The surface this binder covers is a patch of neighboring strands on the target, a DUF2147 domain-containing protein, with a few loop residues at its edge. One part is greasy, rich in leucine, valine and methionine; the other is more polar, with acidic and basic side chains around a strand that offers its backbone for hydrogen bonds. The binder is a nanobody, a single antibody domain that reaches its target mostly through three loops, CDR1, CDR2 and CDR3. Nothing here was measured at the bench: the structures and the binding effects alike are computational predictions.

Target sequence: MRSIIIAAALALSAFTAQAAEPIEGNWKTASGATAQIAPCGGAYCVTLKSGKHNGKQIGKMSGSGESYKGEITDPETDKTYAGSGSVSGNSLKMRGCVMAVLCKTQTWSRL
Starting nanobody, the first reference: QVQLQESGGGSVQPGGSLTLSCAASGYSISGYFVGWFRQAPGKENEGVAAIDADGGTTTYADSVKGRFTISRDNAKDTVYLRMNSLKPEDTAIYYCASVPSKGYSWFGNLYWGQGTQVTVSS

Predicted structure:
Amino acid sequence: MRSIIIAAALALSAFTAQAAEPIEGNWKTASGATAQIAPCGGAYCVTLKSGKHNGKQIGKMSGSGESYKGEITDPETDKTYAGSGSVSGNSLKMRGCVMAVLCKTQTWSRL
Amino acid sequence: QVQLQESGGGSVQPGGSLTLSCAASGYSISGYFVGWFRQAPGKENEGVAAIDADGGTTTYADSVKGRFTISRDNAKDTVYLRMNSLKPEDTAIYYCASVPSKGYSWFGNLYWGQGTQVTVSS
Repeated sequence: MRSIIIAAALALSAFTAQAAEPIEGNWKTASGATAQIAPCGGAYCVTLKSGKHNGKQIGKMSGSGESYKGEITDPETDKTYAGSGSVSGNSLKMRGCVMAVLCKTQTWSRL
Repeated sequence: QVQLQESGGGSVQPGGSLTLSCAASGYSISGYFVGWFRQAPGKENEGVAAIDADGGTTTYADSVKGRFTISRDNAKDTVYLRMNSLKPEDTAIYYCASVPSKGYSWFGNLYWGQGTQVTVSS
């Protein structure tokens, strides 16, 4: 009496998808280029996906919900500034500062 | 030939006042953001105050807010920092810097002055 028991244990590793944070997605920058914001190493990396600087990382942000801070990089000069982001629905206010006081704000729109 | 020069530094007692000037030559300061920065001995450079290109927006470090006032006169290509109620911790070399923002995602290259010493001591 031979019993061939082929127990195919399908270990379905349930990779629970975490809900995307509001900053994640594709955004139209002030220049009209597309920027993608996606998780990277416990932060959110900002990468240009169109235009002259396609593929360049221009920011790295930490935070949750509607409020983020980190660094932003000007793709023309390669200089990096203290940055912050504030998400309101389909708007993202990006702020870049030199030494906390010399600041500029851009508004990006969700694509 | 393009220059940014600070002036008006000096020694004052605690509670005193000074006004710093930041004069541009060889270019128009119009269209530039201007900031005042300072470096105390043994400390990192820090932002003090900034003013946007048309003077509509000013920003101050928390440590100087209510005591310092930044202003600009584009016709004279000059930015000012009025410093009131000076404290010993305001002792530093004060630098101004100008930077264009039009045509850049954030800022162009900063152009720095040579600095002016402010000393506040009894």

Residues are numbered sequentially along each chain, not by an antibody scheme. In the starting model, CDR3 does most of the work. The binder's Trp106 and Phe107 sit side by side on the target, and the backbone of Ser105 pairs with the target's Asp74, Lys104 and Gln106. Phe33 in CDR1, Ala50 and Thr59 in CDR2, and the framework residues Phe37 and Asn45 cover the greasy end, around the target's Met99, Val101 and Leu102. Each round below tries a change on the reference, the best design so far.

Problem: Does CDR3 need a tryptophan at its tip, or will a smaller aromatic ring do? The mutation is W106F. Trp106 lies across the target's Ile72, Asp74, Tyr81, Met94, Arg95, Gly96, Lys104 and Gln106, and its backbone bonds to Asp74 and Lys104.

Solution: The mutant is less likely to bind, by the model, so the reference stays. Phe106 still covers most of this surface but loses its contacts with the target's Asp74 and Tyr81, including the backbone bond to Asp74. The likely reason is size: phenylalanine has a smaller ring system to spread over a wide site.

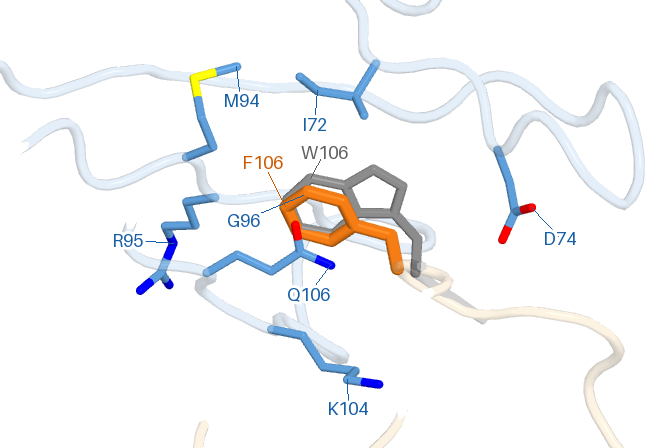
W106F, with the old side chain in gray, the new one in orange and the target's Ile72, Asp74, Met94, Arg95, Gly96, Lys104 and Gln106 in blue. The close-ups each come from a single predicted structure, whose polar contacts are dashed; a bond that most other predictions lack is treated as absent in the text.

Problem: Can CDR1 use a long, charged side chain where it has none? The mutation is G35R. Gly35 only grazes the target's Leu102.

Solution: G35R ranks lower, and the reference is kept. Arg35 does make new contacts, packing against Leu102 and hydrogen-bonding to the backbone of the target's Val101. Yet the binder's Ala50 loses its hold on both residues, and Asn45 trades Met99 for Val101. A bulky, charged group probably crowds a spot that suits a tiny residue.

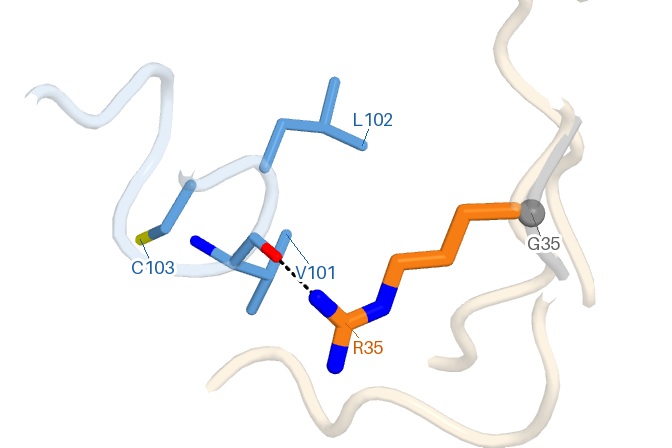
G35R, with the old binder laid onto the new pose, beside the target's Val101, Leu102 and Cys103.

Problem: What if a CDR2 residue facing a valine becomes a valine itself? The mutation is T59V. Thr59 packs against the target's Val101.

Solution: This version is less likely to bind, by the model, and is set aside. Val59 keeps the same contact with Val101, and the binder's Phe37 even gains one there. The two side chains are close in size, and valine is the greasier, so the contacts do not explain the drop.

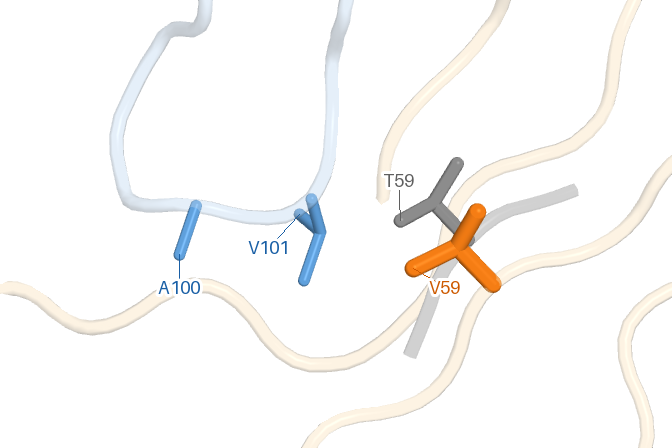
T59V, beside the target's Ala100 and Val101.

Problem: Back at the tip of CDR3, could a ring carrying a hydroxyl stand in for the tryptophan? The mutation is W106Y. The reference still has Trp106, spread from the target's Ile72 to Gln106 with backbone bonds to Asp74 and Lys104.

Solution: W106Y ranks far lower, so Trp106 remains. Tyr106 bonds through its side chain to the backbone of the target's Met94, but it loses Asp74 and Tyr81, much as phenylalanine does. The smaller ring is again a plausible cause, though the contacts do not show why tyrosine should fare so much worse than phenylalanine.

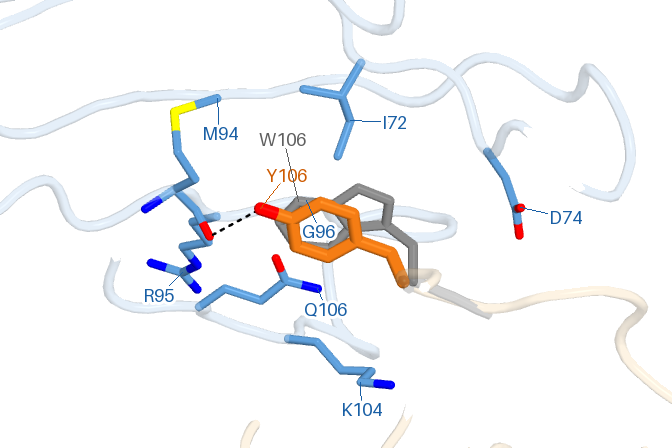
W106Y, beside the target's Ile72, Asp74, Met94, Arg95, Gly96, Lys104 and Gln106.

Problem: Is greasiness enough at this position, without any ring? The mutation is W106I, which replaces the same broad tryptophan with a branched aliphatic side chain.

Solution: The model makes this design much less likely to bind, and the reference does not change. Ile106 reaches only the target's Ile72, Met94, Lys104 and Gln106, leaving Arg95 and Gly96 uncovered. Next door, the binder's Phe107 loses Leu102 and Cys103. Isoleucine is probably too small, and lacks the flat face that can lie along such a surface.

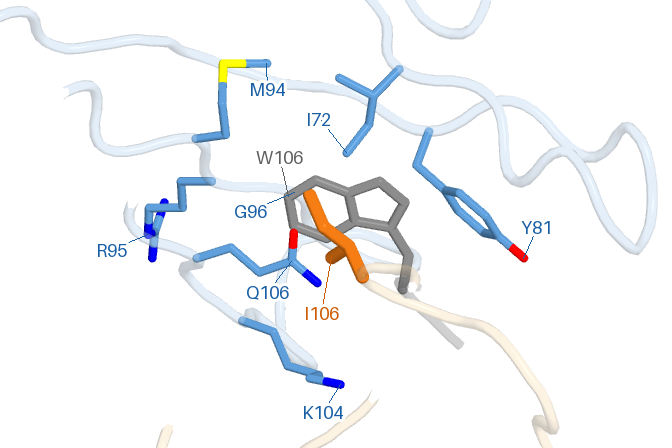
W106I, beside the target's Ile72, Tyr81, Met94, Arg95, Gly96, Lys104 and Gln106.

Problem: How does the interface respond to an acid in CDR1 together with a smaller side chain in CDR3? The mutations are G35D and F107V. Gly35 grazes Leu102, while Phe107 packs among the target's Tyr81, Val98, Leu102, Cys103 and Lys104, with a backbone bond to Asp74.

Solution: The pair ranks far lower and is dropped. The model finds no placement of this binder that it trusts, so there are no new contacts to read. Losing an aromatic ring and putting a charge near leucine could each hurt, but the round cannot separate them.

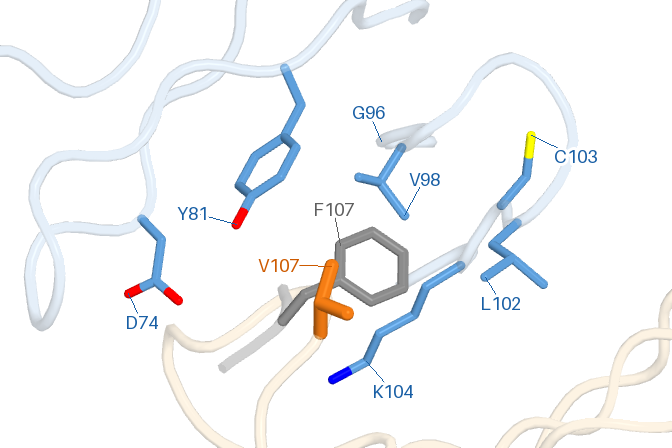
F107V, beside the target's Asp74, Tyr81, Gly96, Val98, Leu102, Cys103 and Lys104.

Problem: Would a larger aliphatic side chain fill the Phe107 site, with a small polar residue in CDR2? The mutations are A50S and F107L. Ala50 packs on the target's Val101 and Leu102; Phe107 sits in the greasy cluster just described.

Solution: By the model, the double mutant is much less likely to bind, and the reference stands. Ser50 keeps Leu102 and bonds to the backbone of Val101. Leu107 keeps Tyr81, Val98 and Lys104 but gives up Leu102 and Cys103, and its backbone bond moves from Asp74 to Tyr81. The lost ring is a reasonable suspect, though the two changes came together.

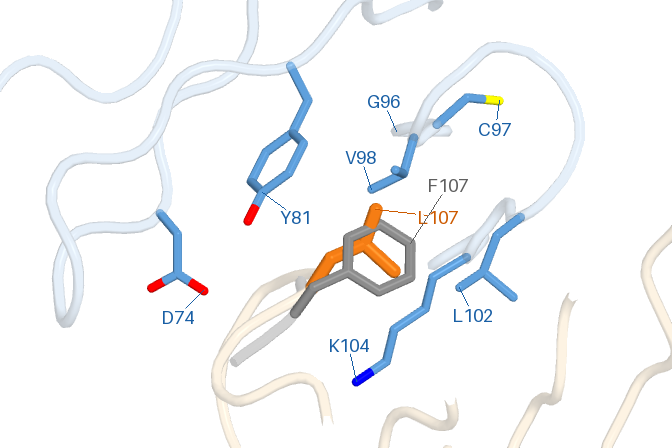
F107L, beside the target's Asp74, Tyr81, Gly96, Cys97, Val98, Leu102 and Lys104.

Problem: What happens when an acid enters CDR1 while the CDR3 tip shrinks to phenylalanine? The mutations are F33D and W106F. Phe33 packs on the target's Leu102 and Lys104, and Trp106 covers its usual wide strip.

Solution: The combination ranks lower, and neither mutation is carried forward. Asp33 makes only slight contact with Leu102, Cys103 and Lys104, while Phe106 has no backbone bond to the target at all. W106F was already unfavorable alone, so this result says little about Asp33.

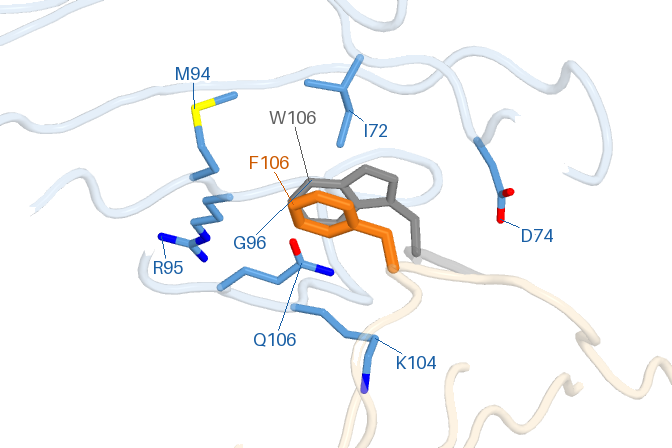
W106F, from the round that also carries F33D, beside the target's Ile72, Asp74, Met94, Arg95, Gly96, Lys104 and Gln106.

Problem: Near the start of CDR3, does a small polar residue or a greasy one serve better? The mutation is S101I. Ser101 packs on the target's Lys104 and bonds to it through its backbone.

Solution: S101I is more likely to bind, by the model, and becomes the new reference. Oddly, Ile101 has only a light touch on Lys104 in this model, so the contacts do not account for the gain. Isoleucine's greasier side chain may help in a way the contacts miss.

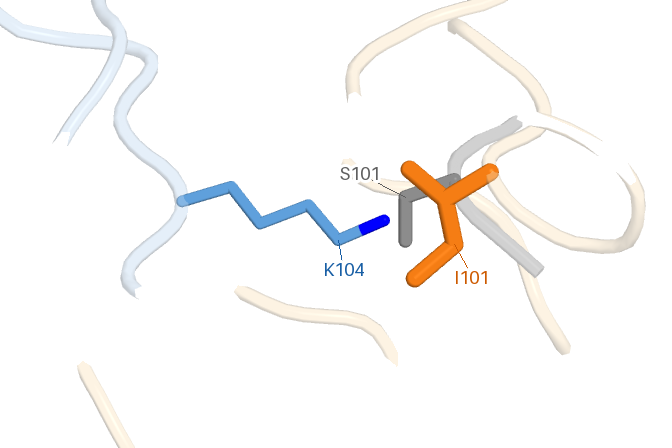
S101I, beside the target's Lys104.

Problem: With Ile101 in place, can CDR1 take more polar side chains at two positions? The mutations are F33Y and G35T. Phe33 packs on the target's Leu102 and Lys104; Gly35 barely meets Leu102.

Solution: This design ranks far lower, and the reference holds. Tyr33 is left with a faint contact to Leu102, while Thr35 now packs there. The framework pays too: Phe37 loses Leu102 and Asn45 loses Met99. Added bulk at position 35 may be pushing neighbors away, but Tyr33 could share the blame.

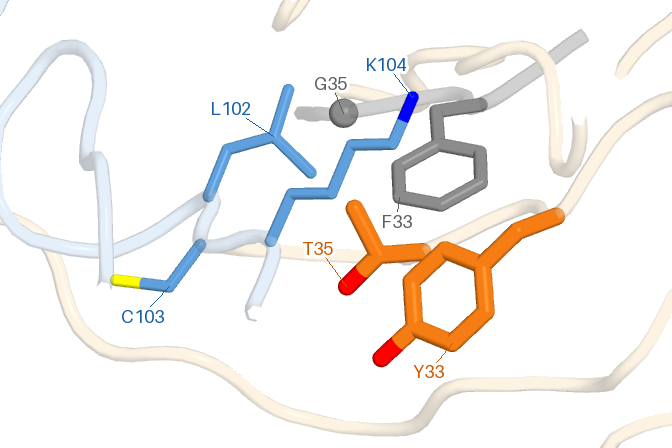
F33Y and G35T, beside the target's Leu102, Cys103 and Lys104.

Problem: Can CDR3 gain from greasier side chains on both sides of its central aromatic pair? The mutations are S105V and L110F. Ser105 touches the target through backbone bonds to Asp74, Lys104 and Gln106; Leu110 only skims Val98.

Solution: The double mutant ranks higher and becomes the reference. Val105 packs against the target's Ile58 and Pro75, keeping just the backbone bond to Gln106, and Phe110 packs on Val98. Some bonds go, while the backbone of Gly108 gains one to Asp74. Extra greasy contact plausibly outweighs the losses, though the credit cannot be divided between the two.

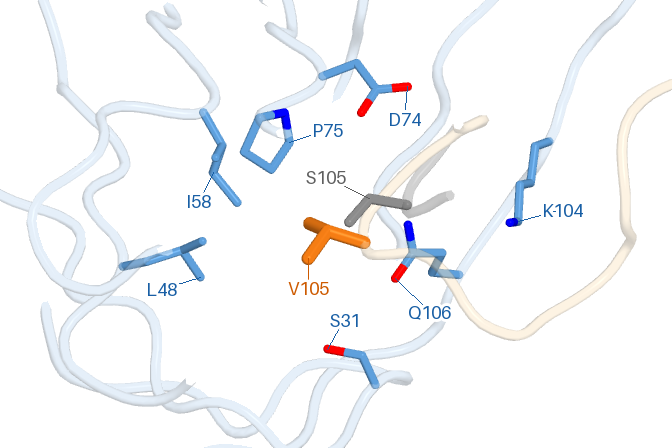
S105V, beside the target's Ser31, Leu48, Ile58, Asp74, Pro75, Lys104 and Gln106.

Problem: Does CDR1 need its phenylalanine if the next residue grows slightly? The mutations are F33D and V34I, on the reference with Ile101, Val105 and Phe110. Phe33 packs on the target's Leu102 and Lys104; Val34 just brushes Leu102.

Solution: The ranking is essentially unchanged, so the reference is retained. Asp33 skims Leu102 and Cys103, and Ile34 has no lasting contact. Losing Phe33's packing would be expected to cost something, so the contacts leave this near-tie unexplained.

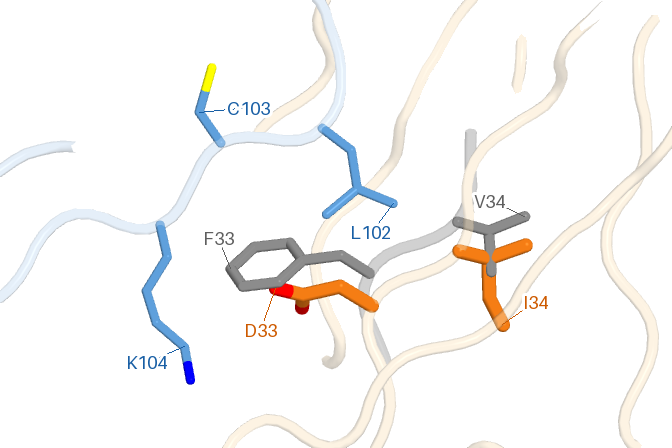
F33D and V34I, beside the target's Leu102, Cys103 and Lys104.

Problem: Might a branched aliphatic residue suit the Phe107 site, again with serine in CDR2? The mutations are A50S and F107I. Ala50 packs on Val101 and Leu102; Phe107 now touches the target's Tyr81, Gly96, Val98, Leu102 and Lys104, with its backbone bond to Asp74.

Solution: The pair is much less likely to bind, by the model, and is rejected. No reliable pose emerges, so its contacts cannot be compared. The missing aromatic ring is a likely factor, but A50S is never tested alone.

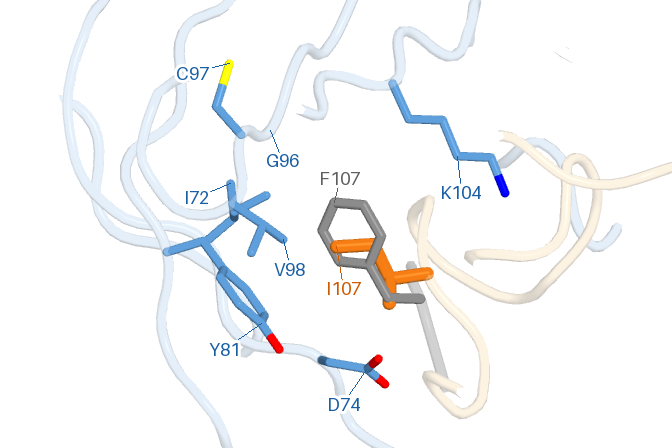
F107I, beside the target's Ile72, Asp74, Tyr81, Gly96, Cys97, Val98 and Lys104.

Problem: Could two neighboring phenylalanines share the work at the CDR3 tip? The mutations are V105F and W106F. Val105 packs on the target's Ile58 and Pro75, and Trp106 on Ile72, Asp74, Met94, Arg95, Gly96 and Gln106.

Solution: The model ranks this far lower, and Val105 and Trp106 stay. Phe105 gains ground, reaching the target's Thr29, Asp74 and Trp108 as well. Phe106 gains Tyr81 and Lys104 but loses Met94. A longer contact list has not helped; the smaller ring at 106 may be part of the cost.

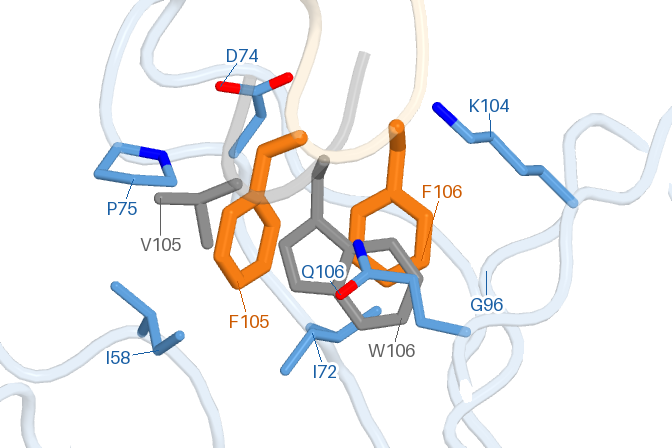
W106F and V105F, beside the target's Ile58, Ile72, Asp74, Pro75, Gly96, Lys104 and Gln106.

Problem: Does the improved CDR3 make an acid at 33 and a phenylalanine at 106 workable together? The mutations are F33D and W106F. Phe33 packs on Leu102 and Lys104; Trp106 covers its strip and bonds to Lys104 through its backbone.

Solution: The answer is a far lower rank, with no change to the reference. Asp33 only skims Leu102 and Cys103. Phe106 packs on much of the strip but loses its backbone bond, and the binder's Val105 and Phe107 drop contacts too. Because F33D is nearly neutral beside V34I, the loss of tryptophan is the likelier problem.

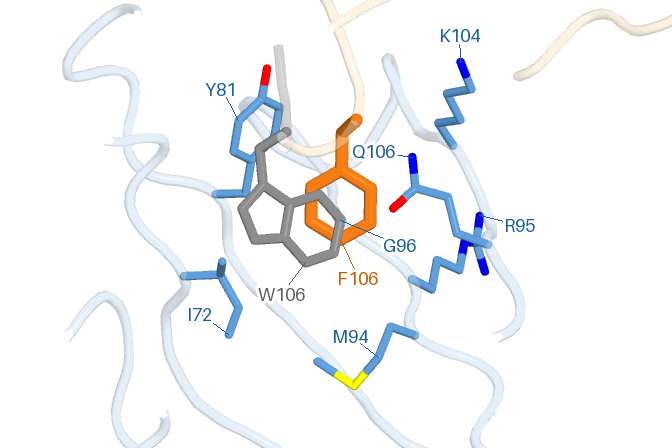
W106F, from the round that also carries F33D, beside the target's Ile72, Tyr81, Met94, Arg95, Gly96, Lys104 and Gln106.

Problem: Is even a small side chain acceptable at position 35, alongside a swap of one basic residue for another? The mutations are G35S and K102R. Gly35 barely meets Leu102, and Lys102, in CDR3, has no steady contact with the target.

Solution: The design is less likely to bind, by the model, and the reference remains. Ser35 packs on Leu102, but the binder's Phe37 loses that same residue. Arg102 is as detached as the lysine was. Crowding by Ser35 is a fair guess, though not isolated.

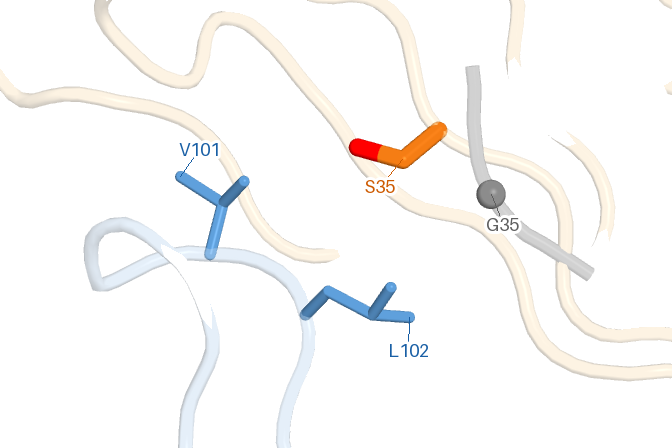
G35S, beside the target's Val101 and Leu102.

Problem: Can Phe107 gain a hydroxyl without harm? The mutation is F107Y. Phe107 packs on the target's Tyr81, Gly96, Val98, Leu102 and Lys104, with a backbone bond to Asp74.

Solution: F107Y ranks lower, and phenylalanine is kept. Tyr107 holds most of the packing and the Asp74 bond, and its side chain adds bonds to the backbones of Gly96, Leu102 and Lys104. Those bonds do not pay off in the prediction, perhaps because a polar hydroxyl sits poorly in a greasy site.

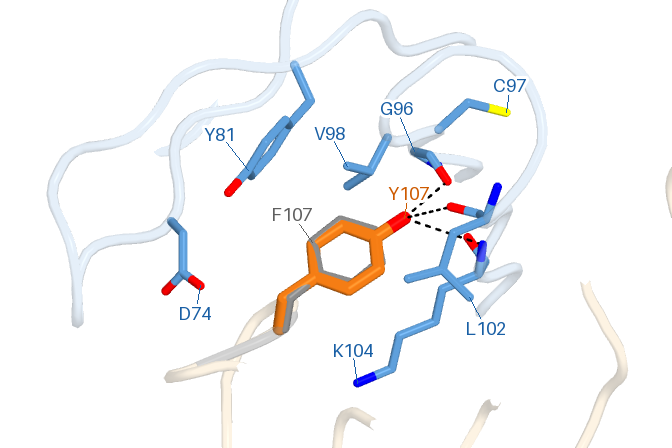
F107Y, beside the target's Asp74, Tyr81, Gly96, Cys97, Val98, Leu102 and Lys104.

The best design overall is therefore the starting nanobody with S101I, S105V and L110F.

Final sequence: QVQLQESGGGSVQPGGSLTLSCAASGYSISGYFVGWFRQAPGKENEGVAAIDADGGTTTYADSVKGRFTISRDNAKDTVYLRMNSLKPEDTAIYYCASVPIKGYVWFGNFYWGQGTQVTVSS

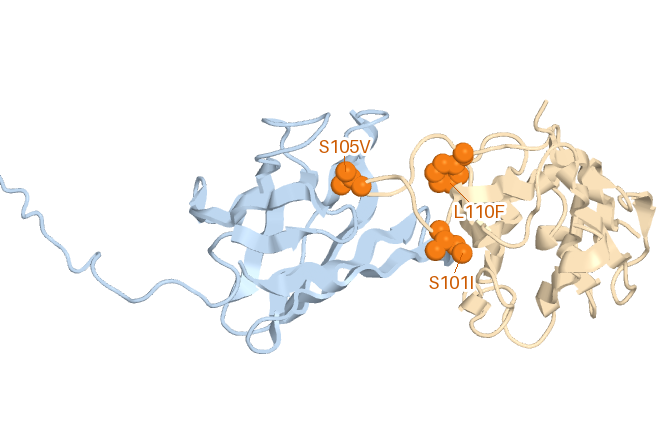
The whole final complex, with the target in pale blue, the binder in pale orange and the side chains that differ from the start as orange spheres.

What does this target want from a binder? The predictions favor a CDR3 built around two aromatic residues. Position 106 wants tryptophan, broad enough for the strip from Ile72 to Gln106; phenylalanine, tyrosine and isoleucine all rank lower there. Position 107 wants a plain phenylalanine in the greasy cluster around Tyr81, Val98 and Leu102. Tyrosine is worse, and the aliphatic replacements all do badly, though only ever in pairs.

Around that core, greasy side chains are favored: isoleucine at 101, and valine at 105 with phenylalanine at 110, the last two proven only as a pair. In CDR1, glycine at 35 looks best left alone: arginine ranks lower by itself, and aspartate, threonine and serine do so in company. Position 33 is less clear, since aspartate is tolerated beside V34I, while tyrosine appears only in a poor pair. In CDR2, threonine at 59 is preferred to valine, for no visible reason.

The thing to avoid is trading broad aromatic cover for a few extra hydrogen bonds. Tyrosine gains such bonds at both 106 and 107, and the model ranks it lower each time.